Mutating a minibinder against an Aha1-like domain

The target is the Activator of Hsp90 ATPase homologue 1/2-like C-terminal domain-containing protein from the Bacteroidota/Chlorobiota group.

Target sequence: MAKKFKYNWKEFTLQAAFRGTPEKLFKMWTEPKLLCKWFLTGAKVELKKGGEYVFMWVNDAMESGKVLEVRKNSLFSFTFAGGKCDVKFRKSGKDCVVTLRQYGILTDESHKVGTHMGCQLGWTFFFANLKSVLESGTDLREFNPKHLKEGTVFY

Starting binder sequence: MDEFVIRLPNGSVVYIYSEDGLYIFEDEDGDELVISERDPELFRLALRFLRRHGDIKELVEYLKRR

The two are predicted to dock like this:
């Protein structure tokens, strides 16, 4: 018998455990200097409700928006890709569990592919890179301009 | 690391610091923008813009439009 299944294209959630405290992981997600160690190559963050942020990636991609909510060491919420992201930080023994929820995603075919699938893939890579940077100091990102200028998305 | 200062003809100043492979731009309005040394094209673009305008908020608006 075929399973009945309804996928929610309006949102997704990613979760991983990282070595460190909620305070350390919160800083990795909210301080421009630390964001640039694993995620960005240009950053501005006014870390308060209504504050402006700017994220710039090495491949000339850029996102800007507003900080929606800040709870020190537990929640960073911001506008993203036409929707919203909530990043939560929870202590779990010696680890911090980081949970990212992206929601308010439009559900036409362009946004299913470009936003839902595209952001899910991108966040998945950067979660892995954050873990690599924290555990080994190894940054997995591509920085060679020859590669970055190819017509396929490079990480 | 050396501190770098952009002085505009109107007297405006933008500070540039280098730390841990990063450039930190700070203008007189208190705005701060961090750019990685690993993205030299972004750094050069930001430097050119700030030499003429001296305002990080204006740089951000310019980058949004390019």
């Amino acid at each position: 018998m075929a399973k009945k299944f309804k996928y929610n294209w309006k949102e997704f959630t990613l979760q991983a455990a990282f070595r460190g405290t909620p305070e350390k992981l919160f800083k990795m997600w909210t301080e421009p200097k630390l964001l640039c160690k694993w995620f960005l190559t240009g950053a501005k963050v006014e870390l308060k409700k209504g504050g402006e942020y700017v994220f710039m990636w090495v491949n000339d991609a850029m996102e800007s928006g507003k900080v929606l909510e800040v709870r020190k060491n537990s929640l960073f919420s911001f506008t993203f890709a036409g929707g919203k992201c909530d990043v939560k930080f929870r202590k779990s023994g010696k680890d911090c569990v980081v949970t990212l929820r992206q929601y308010g995603i439009l559900t036409d075919e362009s946004h299913k592919v470009g936003t839902h699938m595209g952001c899910q893939l991108g966040w998945t890579f950067f979660f892995a890179n954050l873990k690599s940077v924290l555990e080994s100091g190894t940054d997995l990102r591509e920085f060679n301009p020859k590669h970055l200028k190819e017509g396929t998305v490079f990480y | 690391m050396d501190e770098f200062v952009i002085r505009l003809p109107n007297g405006s100043v933008v500070y540039i610091y280098s730390e841990d492979g990063l450039y930190i731009f700070e203008d007189e309005d208190g705005d701060e923008l961090v750019i990685s040394e690993r993205d030299p094209e972004l750094f050069r673009l930001a430097l050119r813009f700030l030499r003429r305008h001296g305002d990080i908020k204006e740089l951000v608006e310019y980058l949004k439009r390019r």

Every structure and effect described here comes from a computer prediction, and none has been measured.

1. What do E19Q, D39L and L63F do to the starting binder? E19 forms a salt bridge with target K33, D39 hydrogen-bonds to target T41 and touches target V58, and L63 rests on target M62. Predicted affinity decreases sharply, and no reliable pose emerges. Removing two acidic groups with polar partners may be responsible, and the start remains the working design.

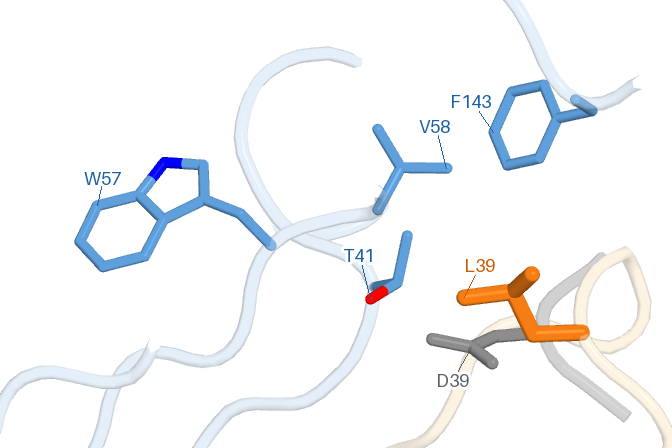
D39L near target T41, W57, V58 and F143, with the old side chain gray, the new one orange and target residues blue. Dashes in these pictures mark polar contacts in a single prediction; only those that persist from model to model count as bonds in the text.

2. How does the binder fare with L33A, R38K and D39N? L33 touches target M56, R38 pairs with target D139 and lies against target F143, and D39 bonds to target T41. The variant scores far below the working design. It sits differently, with no lasting contact from any new residue, suggesting that the original placement depends on at least one of the replaced side chains.

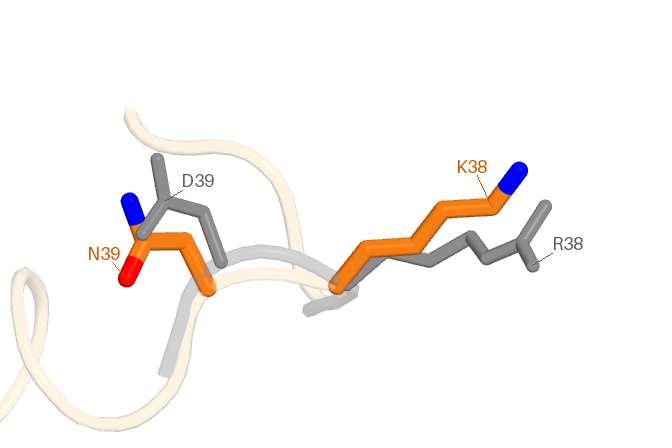
D39N and R38K, with the old binder laid onto the new pose and no target residue close enough to draw.

3. What about I24V, R38V and E61Q? I24 touches target K33, R38 meets target D139 and F143, and E61 sits near the like-charged target E52. This is a much poorer predicted binder. V38 still touches target F143, but the salt bridge is gone and V24 only grazes target K33. These losses probably outweigh a new hydrogen bond from binder Y17 to that lysine.

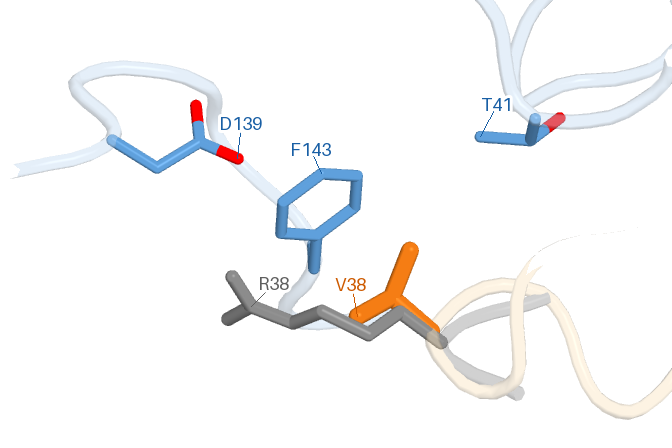
R38V with target T41, D139 and F143.

4. Do E41D, E61S and K64I make a difference? E41 grazes target K149, E61 lies near target E52, and K64 pairs with that glutamate while touching target M62. Predicted affinity is essentially unchanged, and the mutations are not kept. I64 lies against target M62 and S64, while D41 and S61 hold no contact. The added packing and reduced repulsion may offset the lost salt bridge.

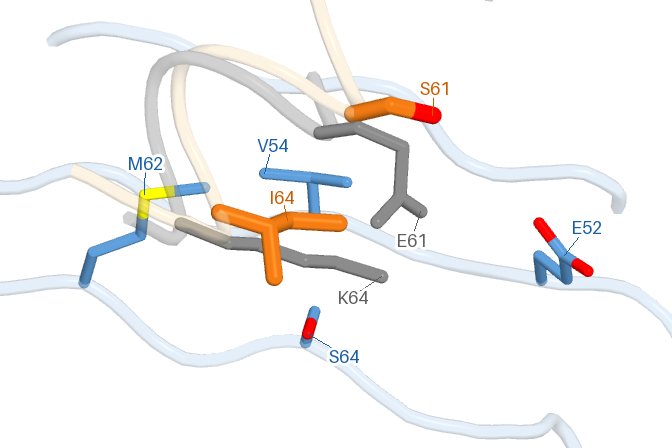
K64I and E61S with target E52, V54, M62 and S64.

5. What follows from I35L, S36E and L42F? In the binder's fourth strand, I35 skims target T41 and G42, and S36 bonds backbone to backbone with target T41. L42, in the first helix, rests on target M56. The result scores far below the working design and has no dependable pose. Larger side chains at 36 and 42 might crowd the strand pairing.

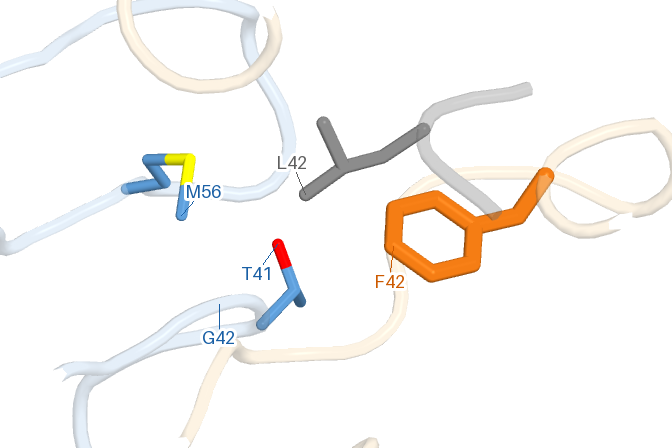
L42F laid onto the earlier pose, with target T41, G42 and M56.

6. And if the mutations are S36L, L42Q and I56E? S36 pairs with target T41, L42 covers target M56, and I56, in the second helix, leans on target K44. Predicted affinity decreases greatly. The binder cannot be placed with confidence, perhaps because two hydrophobic contacts have been handed to polar side chains, which are costly to bury.

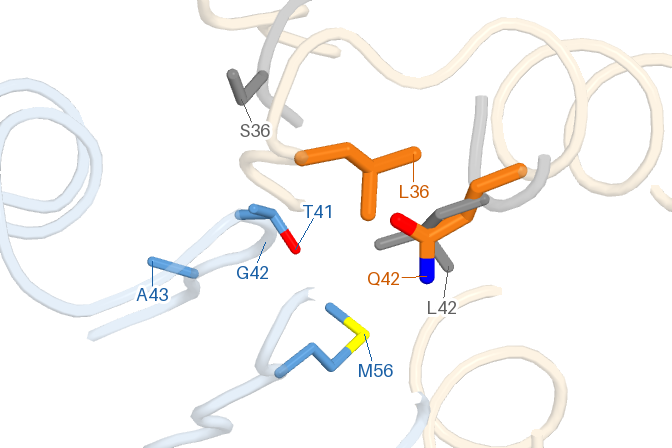
L42Q and S36L laid onto the earlier pose, with target T41, G42, A43 and M56.

7. Where do E19Y, D31H and R66K lead? E19 and D31 form salt bridges with target K33 and K44 respectively, though D31 is also near the acidic target E46. The terminal R66 brushes target D60. The variant is a far poorer predicted binder, with an uncertain pose. A plausible cause is that two target lysines lose acidic partners at once.

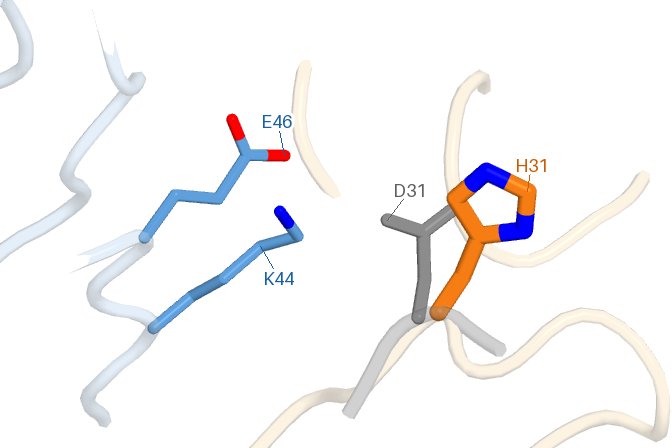
D31H laid onto the earlier pose, with target K44 and E46.

8. What happens when E19Y comes with R38D and R66G? E19 pairs with target K33, R38 engages target D139 and F143, and R66 just reaches target D60. This combination scores far below the working design. No clear pose results, but in the earlier one D38 would lie near target D139, probably turning attraction into repulsion.

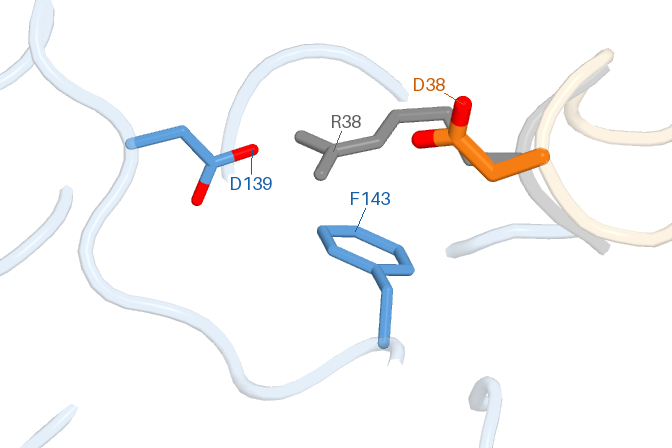
R38D laid onto the earlier pose, with target D139 and F143.

9. How do V34H, K64I and R66Y compare? V34 touches target P32 and K33 and bonds to the backbone of target A43, K64 meets target E52 and M62, and R66 skims target D60. There is a large decrease in predicted affinity. H34 keeps the backbone bond, but both it and binder I24 lose their packing against target K33. Since K64I is tolerated in step 4 and Y66 holds no contact, the bulkier, more polar histidine is the main suspect.

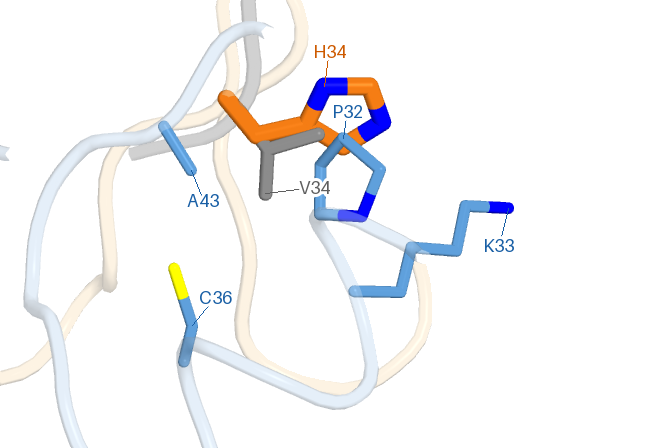
V34H with target P32, K33, C36 and A43.

10. What is the effect of E32L, E41M and L42Y? E32 lightly touches target K33, A43 and K44, E41 grazes target K149, and L42 sits on target M56. The design scores far below the working one. M41 now touches target D60, and Y42 adds a hydrogen bond to the backbone of target W57. However, binder D31 loses target K44 and binder L33 loses target M56, so accommodating the tyrosine may disturb the fourth strand.

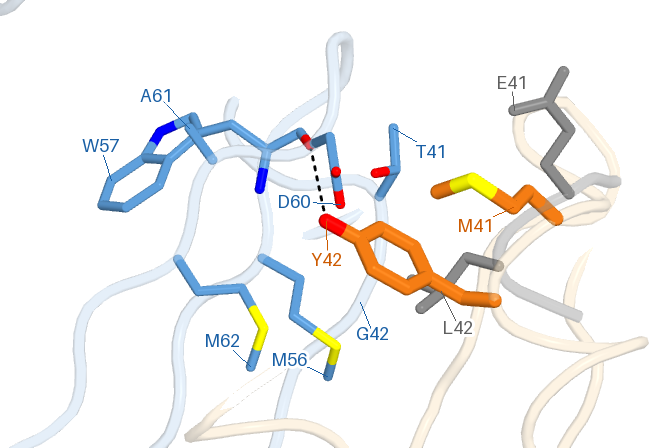
L42Y and E41M with target T41, G42, M56, W57, D60, A61 and M62.

11. What comes of L22F, V34K and L47K? L22 and V34 both touch target K33, V34 also meets target P32 and A43, and L47 has no regular partner. A much poorer predicted binder results. The pose changes, leaving F22 and K34 without stable contacts and K47 grazing target M56. A lysine beside target K33 would probably be repelled in the original arrangement.

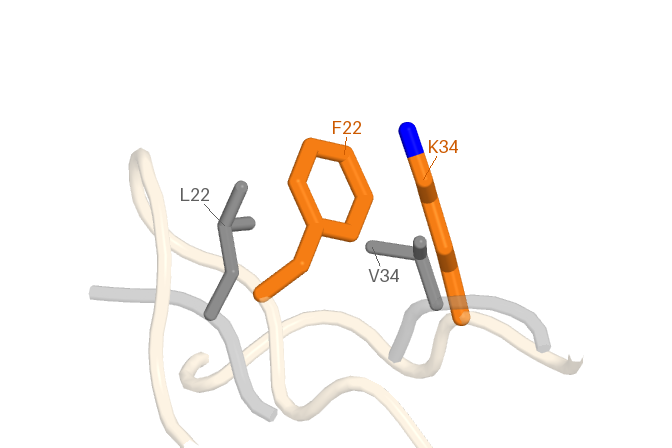
V34K and L22F, with the old binder laid onto the new pose and no target residue near enough to show.

12. How does the design respond to L33I, L42Q and K64T? Both leucines rest on target M56, while K64 contacts target E52 and M62. Predicted affinity decreases steeply, and the placement is unreliable. As in step 6, glutamine may be a poor match for the target's methionine, although L42Q is isolated in neither step.

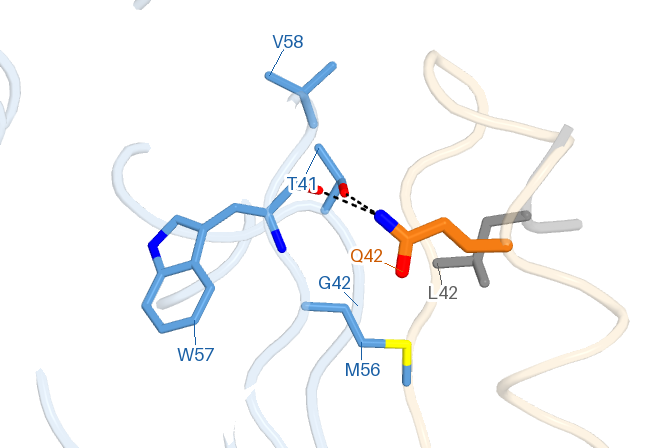
L42Q with target T41, G42, M56, W57 and V58.

13. What do L8I, E41K and F43Y bring? L8 and F43 have no lasting target contact, and E41 only grazes target K149. The variant is a better predicted binder and becomes the working design. K41 forms a salt bridge with target D60, while I8 and Y43 stay off the interface. The new charge pair is the likeliest reason, even though binder D31 and L33 lose some packing.

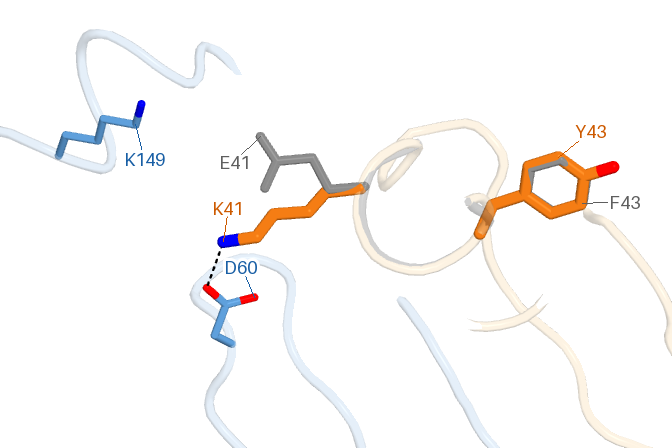
E41K and F43Y with target D60 and K149.

14. What if this design takes L33K, K41M and L42R? L33 now skims target A43, K44 and M56, K41 pairs with target D60, and L42 rests on target M56. It scores far below the working design, with no trustworthy pose. Methionine cannot keep the salt bridge, and two charges beside the nonpolar target M56 probably add to the cost.

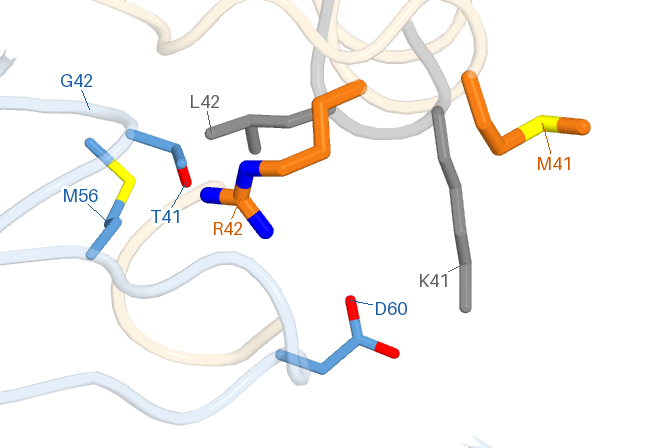
L42R and K41M laid onto the earlier pose, with target T41, G42, M56 and D60.

15. How do N10S, L22V and V60I play out? N10 has no regular partner, L22 lies against target K33 and K37, and V60 brushes target K44, E52, V54 and M62. Predicted affinity increases, and all three mutations join the working design. V22 touches target K33 and C36, while contacts at 10 and 60 are unchanged. Binder D20 gains a salt bridge to target K33 as binder I24 and V34 lose their packing there. The smaller valine may make room for this charge pair.

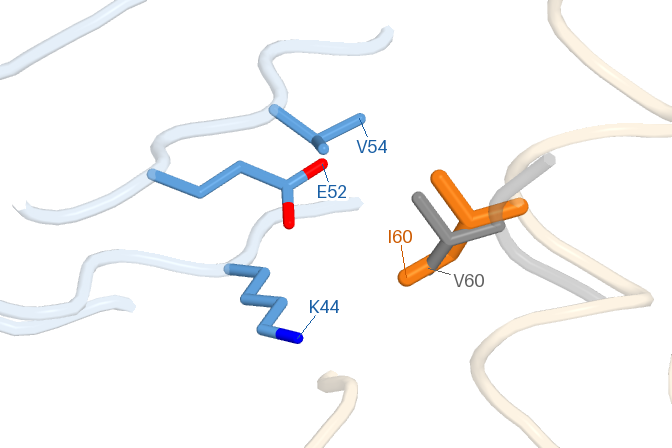
V60I with target K44, E52 and V54.

16. What changes with L33W, S36N and D39M? L33 grazes target A43, K44 and M56, S36 meets target C36 and T41, and D39 hydrogen-bonds to target T41. This is a poorer predicted binder than the working design. W33 spreads over target G42, A43, K44, V54 and M56, and both N36 and M39 reach target F143. The added packing apparently fails to repay the loss of the hydrogen bond at 39 and of the salt bridge between binder R38 and target D139.

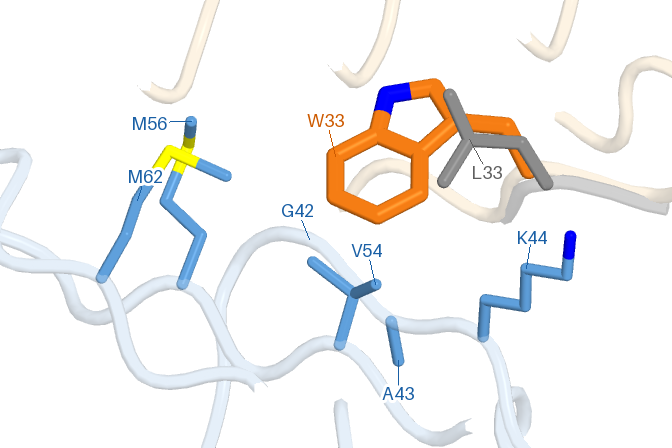
L33W with target G42, A43, K44, V54, M56 and M62.

17. What results from D20E, E32D and L33Q? D20 pairs with target K33 and has a backbone hydrogen bond to target K37. E32 and L33 both brush target K44, with L33 also near target A43 and M56. Predicted affinity decreases by a wide margin, and no secure pose is found. A polar residue at 33 or a longer acid at 20 could be responsible, but there are no contacts to settle it.

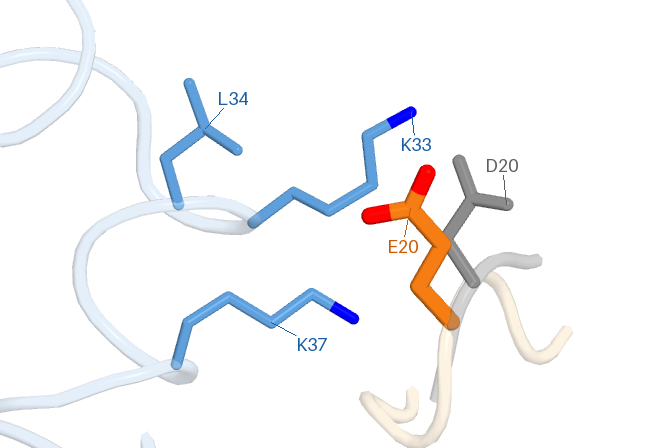
D20E laid onto the earlier pose, with target K33, L34 and K37.

The best design is the one from step 15, carrying L8I, N10S, L22V, E41K, F43Y and V60I. It is a better predicted binder than the start, and its interface is modelled with confidence.

Final binder sequence: MDEFVIRIPSGSVVYIYSEDGVYIFEDEDGDELVISERDPKLYRLALRFLRRHGDIKELIEYLKRR

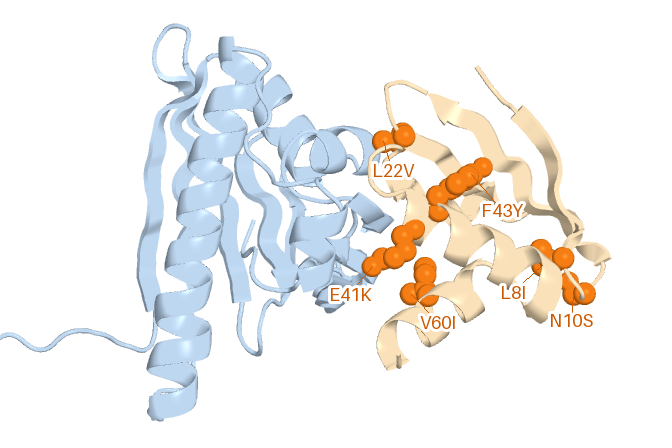
The final complex, with the target pale blue, the binder pale orange and side chains that differ from the start as orange spheres.

So what does this target want from a binder? Because the mutations come in groups, each preference is an inference. The predictions favor a binder strand that pairs with the backbone of target T41 and A43, through compact residues such as V34 and S36. Beside it they favor aliphatic side chains, with binder L42 and L63 covering the patch at target M56 and M62, binder L33 nearby, and binder V22 against target K33 and C36.

Around this core, the predictions favor complementary polar groups. Binder E19 and D20 meet target K33, binder R38 meets target D139, binder K41 meets target D60, and binder D39 hydrogen-bonds to target T41. The bridge from binder K64 to target E52 appears more replaceable. The predictions argue against polar or aromatic residues at binder positions 33 and 42, histidine or lysine at 34, and giving up the polar contacts at 38 and 39 for more packing.